# A nanobody against GfcR, swap by swap

The target was GfcR, a transcriptional regulator from Archaeoglobus fulgidus. The site in question was a largely acidic patch of helices and neighbouring loops, with some hydrophobic side chains among the charges.

Target sequence: MTKIETLVERARRLKEKGLTTEEIADELNVSRETALWLITRVGETPPSDIYVEWRELTKPSRLRLVAMAMADMIVSEVKEDIEVVVGIATSGIPLAAMVAEELGCEFTIYYPRKFKTDEEKPKGGILSENFARVSGKKCAIVDDITSTGRSIKEAIEVIEANDGKAVCAAVIVNKRGGNEIEGIPLLSMLKILRI

Starting nanobody: QVQLQESGGGLVQAGGSLRLSCAASGTISKQKAMGWYRQAPGKEREFVATISSGGRTIYADSVKGRFTISRDNAKNTVYLQMNSLKPEDTAVYYCAVLRLPRLVGPSGVDYWGQGTQVTVSS

A model of the two together, with the target as the first chain:
């Protein structure tokens, strides 16, 4: 069985469980276009994309070491003290909690709009009401992988709309490119460069 | 820019005690830690103890139970109380500022002091 066929099977299983195309894209860390192709297989070739398999790092003892390295990167590059770490749901949540522990601060969760189940379709995502508040706080945004940066951009806007200050964003893998997003540093442990 | 000045080293008999002090000039971020390292002749510099701004401490196994690190945040000063000293504790002791309390390898150190000699005679 090829690597693409294995990914197709995973995407189909997720669809059978009731996930939307966007949720499948997020779960597999691929573009929406790639997720749609995996589900439907319309066309002879897949979209140009990079799948990052990072499962070996999700084991808690290893993820903690990744979080320590990310916290070191944040403290090294950002002069302001971080008061709240904001994890991008869902894959960024465990990482954010561990980074916050290393920095000695609180954390919260940003739920992108695709996770909202309200009767009315909201315009953007929300910050969790069950964790730290961002008002008056300097915030670091944390995620595992970023492709377009859309969720990070939305999180910055929501944090600032709630009277917080987004100081930086940090990711394990940067598929987007660049060292800045919405006027703040975008810190990356690994960058994907097309040459 | 942070400068670190150690004091309190000297010669002491085995089983004795010393108290080291390290005063820091300049501002240290709340997220950084202060700590002590030591280097015996011909050996690599090794971690001894660290303390966060909130008072959380980490000790090397070789000194646990004998050494106590403490901190006076108002004075920007860290102390190392060394009890039950052994000849193998003989080293130059360095004060340090670390980027994170748990990142205790030497590469995690932003600033080093000049060092103070501790000699433990048998």
């Amino acid at each position: 069985m090829t690597k693409i066929e294995t990914l197709v099977e995973r995407a189909r299983r997720l669809k059978e469980k009731g996930l939307t195309t966007e949720e499948i894209a997020d779960e597999l860390n691929v573009s929406r276009e790639t997720a749609l192709w995996l589900i439907t297989r319309v066309g002879e070739t897949p979209p140009s994309d990079i799948y990052v398999e990072w499962r070996e790092l999700t084991k808690p003892s290893r993820l903690r070491l990744v979080a320590m390295a990310m916290a070191d990167m944040i403290v090294s590059e950002v002069k302001e003290d971080i008061e709240v770490v904001v994890g991008i749901a869902t894959s960024g949540i465990p990482l954010a909690a561990m980074v916050a522990e290393e920095l000695g601060c609180e954390f919260t969760i940003y739920y992108p709009r695709k996770f909202k189940t309200d009767e009315e379709k909201p315009k953007g995502g929300i910050l969790s009401e069950n964790f730290a508040r961002v008002s008056g706080k300097k915030c670091a945004i944390v995620d595992d992988i970023t492709s377009t940066g859309r969720s990070i951009k939305e999180a910055i806007e929501v944090i600032e709309a709630n009277d917080g200050k987004a100081v930086c964003a940090a990711v394990i893998v940067n598929k987007r490119g660049g060292n800045e997003i919405e006027g703040i540093p975008l810190l990356s442990m690994l960058k994907i460069l097309r040459i | 820019q942070v400068q670190l000045q150690e004091s309190g080293g000297g010669l002491v008999q085995a089983g004795g005690s010393l108290r080291l002090s390290c005063a820091a000039s300049g501002t240290i971020s709340k997220q950084k830690a202060m700590g002590w390292y030591r280097q015996a002749p011909g050996k690599e510099r090794e971690f001894v103890a660290t303390i966060s701004s909130g008072g959380r401490t980490i000790y090397a196994d070789s000194v646990k139970g004998r050494f106590t690190i403490s901190r006076d945040n108002a004075k920007n000063t860290v102390y190392l109380q060394m009890n039950s000293l052994k000849p193998e504790d003989t080293a130059v002791y360095y004060c340090a500022v670390l980027r994170l309390p748990r990142l205790v390898g030497p590469s995690g150190v932003d600033y080093w002091g000049q060092g103070t000699q501790v000699t433990v005679s048998s």

Numbering ran sequentially along each chain, with no antibody scheme. All structures were computed, and every outcome reflected how a modelled interface was rated, with nothing measured. Each mutant was built on the best design so far, which we'll call the template, and compared with it. Swaps were always in the nanobody, whose starting version had no reliable pose on GfcR.

## CDR1 and CDR3

We began with Ser29Asp in CDR1 and Leu100Ile in CDR3, where neither old residue had contacts we could trust. The mutant scored below the template. It also lacked a reliable pose, so there were no contacts to explain why.

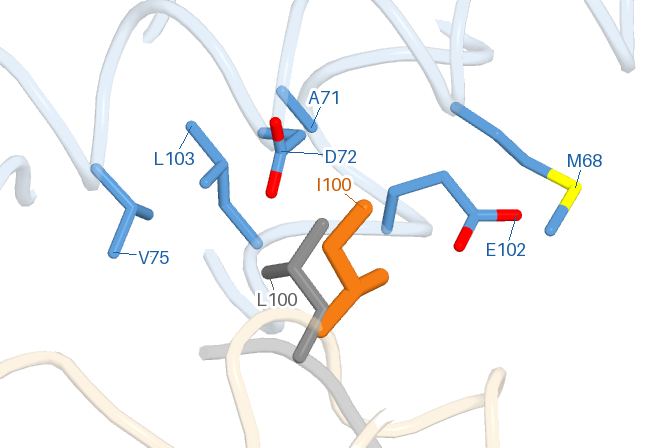
Leu100Ile near the target's Met68, Ala71, Asp72 and Glu102, with the old side chain gray, the new one orange and target residues blue. Only one of the repeated predictions is pictured each time, with dashes for its possible hydrogen bonds; the discussion ignores those that don't recur across predictions.

Next came two aromatic swaps, Gln31Tyr and Arg99Phe, again at residues with no known partners. These were predicted to diminish binding. Rings can bury a good deal of surface, but the nanobody still found no definite place to sit.

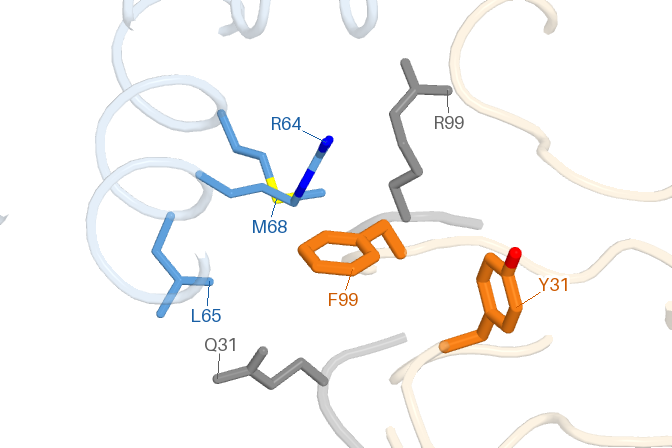
Arg99Phe and Gln31Tyr with the target's Arg64, Leu65 and Met68, the old binder laid onto the new pose.

Gln31Phe and Leu100Phe put rings in place of another pair without established contacts. The result was a poorer predicted binder. Its placement stayed uncertain, leaving the cause open.

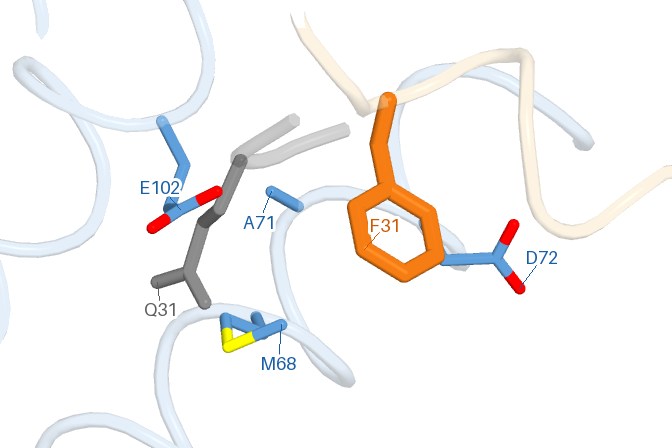
Gln31Phe with the target's Met68, Ala71, Asp72 and Glu102, the old binder laid onto the new pose.

Ser29Asp returned alongside Leu103Arg, putting opposite charges where no partners had been defined. This pair was expected to reduce affinity. Arginine might seem a natural match for an acidic surface, yet no dependable pose emerged.

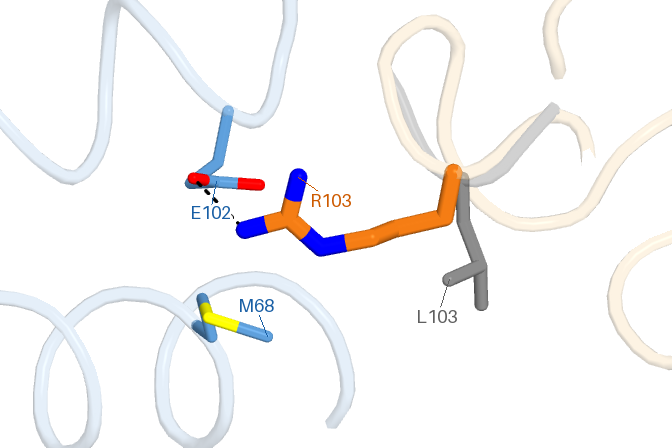
Leu103Arg with the target's Met68 and Glu102, the old binder laid onto the new pose.

Still on the starting sequence and its uncertain contacts, Gln31Asn shortened an amide side chain and Leu103Tyr added a ring. The mutant scored far above the template and replaced it. Now there was a credible pose: Asn31 hydrogen-bonded to the backbone of the target's Ile82 and Leu103 and rested against that leucine, while the nanobody's Tyr103 only grazed the target's Met68. A short amide suits exposed backbone, so Asn31 looked the likelier contributor, although the swaps were not tested separately.

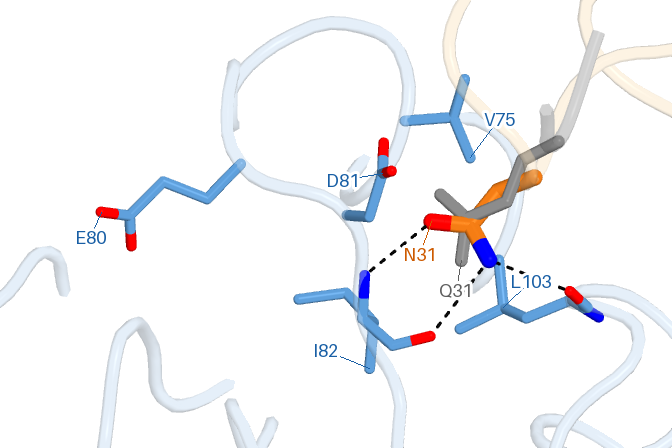
Gln31Asn among the target's Val75, Glu80, Asp81, Ile82 and Leu103.

## Around the target's Glu101 and Glu102

The following mutant combined Ala33Gly in CDR1 with Arg102Ser and Gly105Pro in CDR3. Of the old residues, only Arg102 had steady contacts: it formed salt bridges with the target's Glu101 and Glu102, but lay close to the target's positive Arg64. The trio was predicted to boost binding and became the template.

Ser102 hydrogen-bonded to the target's Glu102 through both side chain and backbone, and leaned on its Met68. The nanobody's Leu100 gained contact with that glutamate, and its Arg56 reached the target's Glu101, also nearing Arg64, while its Arg99 stopped packing on the target's Asp72. A small hydroxyl may have let the loop fit more closely, though Gly33 and Pro105, without steady contacts, could have helped shape it.

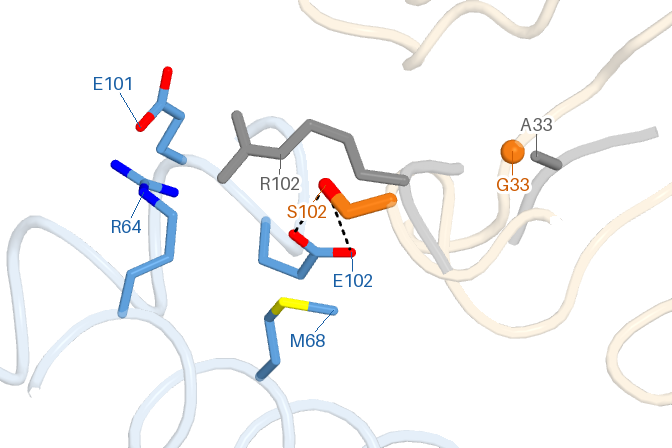
Arg102Ser and Ala33Gly with the target's Arg64, Met68, Glu101 and Glu102.

Then came Ser29Arg and Leu100His. Ser29 had hydrogen-bonded to the target's Asp81, and Leu100 had lain against its Ala71, Asp72 and Glu102. This was a much poorer predicted binder. The pose became unreliable, perhaps because arginine was too long for the serine's place, or because polar histidine could not fit as leucine had.

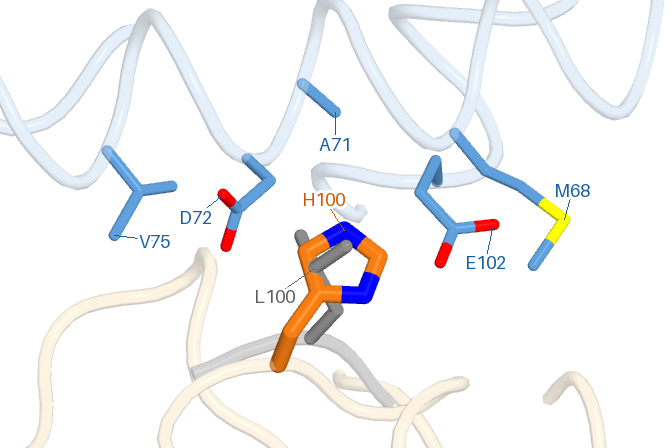
Leu100His beside the target's Met68, Ala71, Asp72, Val75 and Glu102.

Gly33Ala and Ser102Arg restored two original residues, joined by Gly108Ala in CDR3. Neither glycine had a steady partner, whereas Ser102 had touched the target's Met68 and Glu102. Together they were expected to reduce affinity sharply. Arg102 made a salt bridge to that glutamate, but lacked serine's backbone hydrogen bond and again sat near the target's Arg64. That trade may have been costly, though either alanine could also have strained its loop.

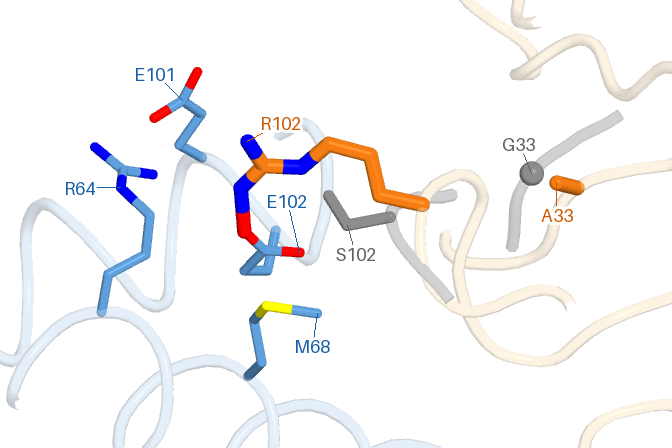
Ser102Arg and Gly33Ala with the target's Arg64, Met68, Glu101 and Glu102.

Two CDR3 swaps followed, Pro101Phe and Tyr103Phe. The proline had only brushed the target's Glu102, and the tyrosine its Met68. The mutant scored above the template, and both swaps were carried forward. Phe101 packed against the target's Glu102 and made a backbone hydrogen bond to it. Phe103 had no steady contact, and the nanobody's Ser102 left the target's Met68. Proline has no backbone NH to donate, so gaining one beside a carboxylate was a plausible source of the improvement.

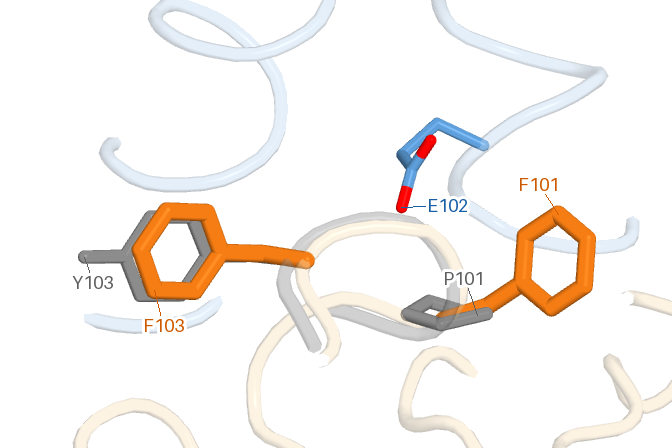
Pro101Phe and Tyr103Phe with the target's Glu102.

## CDR2 and its neighbouring loops

Ser29Tyr, Ser53Ile in CDR2 and Ser102Arg replaced serines that had hydrogen-bonded to the target's Asp81, Gly104 backbone and Glu102, respectively. The combination was predicted to diminish binding greatly. Tyr29 just skimmed Asp81, and Ile53 had no steady partner. Arg102 paired with the target's Glu101 and Glu102, again near its Arg64, while the nanobody's Leu100 and Phe101 lost their packing and backbone bond, respectively, to Glu102. Salt bridges apparently could not make up for those short-range contacts.

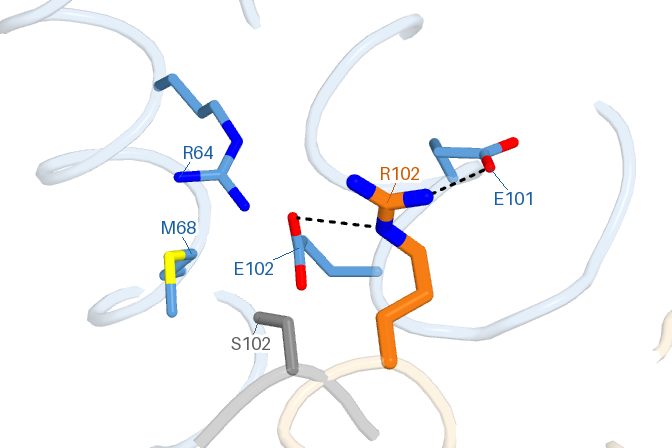
Ser102Arg with the target's Arg64, Met68, Glu101 and Glu102.

Ile58Leu in CDR2 and Phe103Arg changed residues that had no steady contact with GfcR. The mutant scored far below the template. The new side chains had none either, but the nanobody's Phe101 and Ser102 both lost their backbone hydrogen bonds to the target's Glu102. This suggested an indirect effect on the shape or position of CDR3.

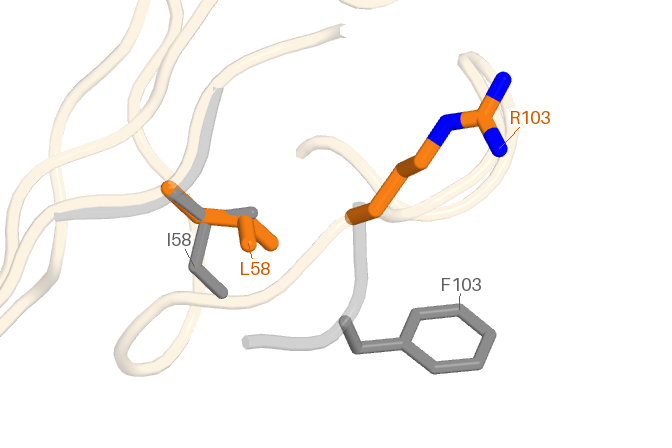
Phe103Arg and Ile58Leu, the old binder laid onto the new pose, with no target residue close enough to draw.

## Between the target's helices and its Ile82 loop

Asn31Gln, Arg99Leu and Leu100Trp came together. Asn31 had bonded to and packed on the target's Ile82 and Leu103; Arg99 had lightly touched its Asp72, Val75 and Ser76; and Leu100 had nestled among its Met68, Ala71, Asp72 and Glu102. A large drop in affinity was expected. No trustworthy pose remained. Glutamine's extra methylene may have misplaced the amide, or tryptophan may have crowded the leucine's space.

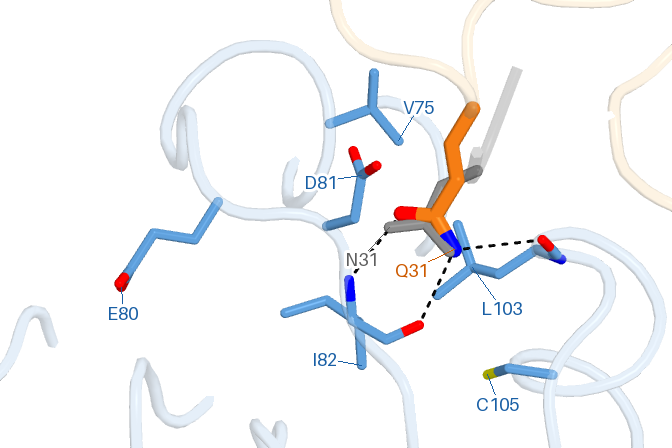
Asn31Gln with the target's Val75, Asp81, Ile82 and Leu103.

Ser53Asn and Leu100Pro altered the serine bonded to the target's Gly104 backbone and that same leucine among the helices. They gave a far poorer predicted binder. Asn53 only skimmed Gly104. Pro100 kept most of leucine's partners, exchanging the target's Met68 for Val75, but the nanobody's residues 101 and 102 lost their backbone bonds to the target's Glu102. Its Arg56 shifted from packing on the target's Glu101 to a salt bridge with Glu102. Proline's constrained backbone may have bent the loop out of position.

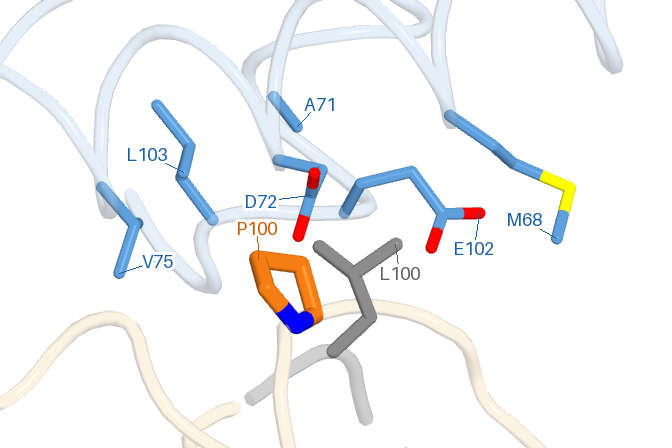
Leu100Pro beside the target's Met68, Ala71, Asp72, Val75 and Glu102.

Leu100Ala, Phe101Trp and Ser102Arg rewrote the CDR3 stretch that had packed on the helices and hydrogen-bonded to the target's Glu102. Binding was predicted to diminish steeply. The model could no longer place the nanobody with confidence. Lost packing at 100 and added bulk at 101 and 102 were all possible causes.

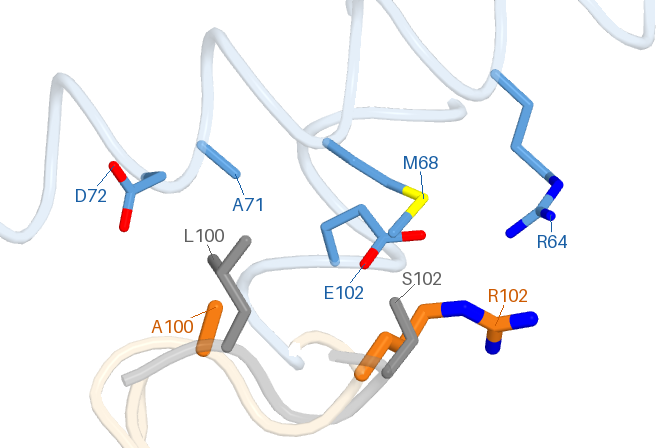
Ser102Arg and Leu100Ala with the target's Arg64, Met68, Ala71, Asp72 and Glu102.

In CDR1, Ser29Asn and Asn31Tyr replaced the residues bonded to the target's Asp81 and to its Ile82 and Leu103 backbone. This mutant scored far below the template. Its pose was uncertain, as with every design lacking Asn31, which suggested that a ring could not stand in for the short amide, though Asn29 may also have mattered.

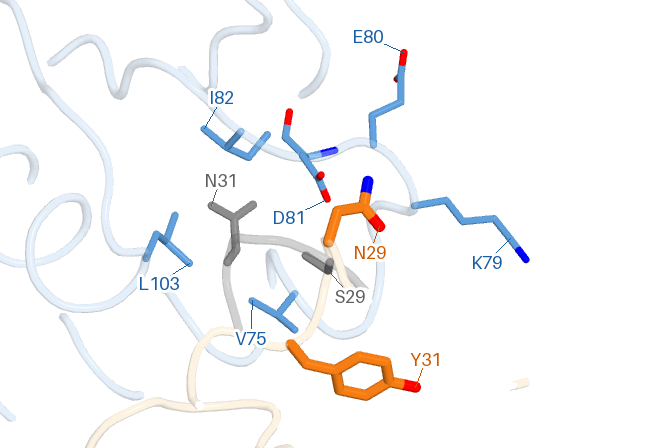
Asn31Tyr and Ser29Asn with the target's Asp81, Ile82 and Leu103, the mutant laid onto the earlier design's pose.

Ser52Arg in CDR2 was paired with Phe101Leu. The serine had barely reached the target's Gly104, while the phenylalanine had packed on and bonded to its Glu102. The swaps were expected to reduce affinity substantially. Arg52 formed a salt bridge with that glutamate, and Leu101 lay against the target's Asp72 instead. Leucine also has a backbone NH, so having one was evidently not enough: the ring may have helped position it, or arginine may have displaced it.

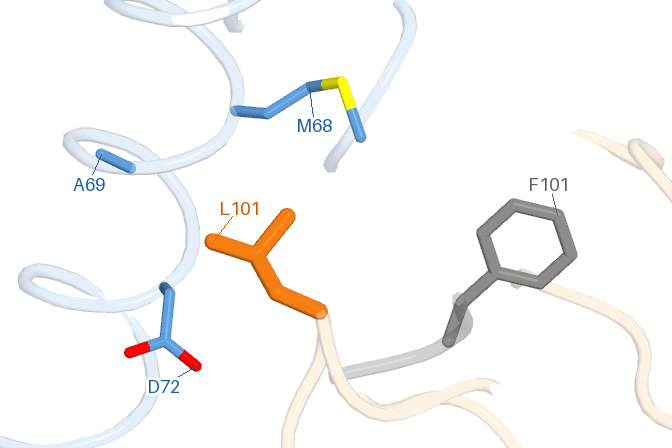
Phe101Leu with the target's Met68, Ala69 and Asp72, the old binder laid onto the new pose.

## The interface as a whole

The best design carried Gln31Asn, Ala33Gly, Pro101Phe, Arg102Ser, Leu103Phe and Gly105Pro. It was a far better predicted binder than the start, with a confidently modelled interface.

Final nanobody: QVQLQESGGGLVQAGGSLRLSCAASGTISKNKGMGWYRQAPGKEREFVATISSGGRTIYADSVKGRFTISRDNAKNTVYLQMNSLKPEDTAVYYCAVLRLFSFVPPSGVDYWGQGTQVTVSS

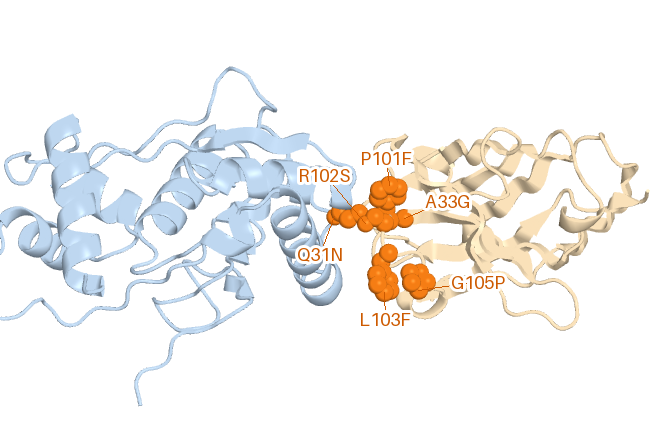
The whole final complex, with GfcR pale blue, the nanobody pale orange and side chains that differ from the start as orange spheres.

So what did GfcR want? Since swaps always came in groups, the preferences at single positions remained inferences. In CDR1, the predictions favored a short amide, Asn31, against the backbone of the target's Ile82 and Leu103. Beside it, the nanobody's Ser29 and Lys30 backbone bonded to the target's Asp81, and its Lys32 packed on Val75. In CDR2, they favored a small hydroxyl, Ser53, at the target's Gly104 backbone, with the nanobody's Arg56 paired to the target's Glu101.

In CDR3, they favored a medium-sized aliphatic side chain, Leu100, among the target's Met68, Ala71 and Asp72, then aromatic Phe101 and small, polar Ser102, both offering backbone hydrogen bonds to the target's Glu102. They disfavored larger side chains at nanobody positions 29, 31 and 53, proline at 100 or 101, and arginine at 52, 102 or 103. Acidic as this surface was, the predictions preferred closely fitted hydrogen bonds and packing to added positive charge.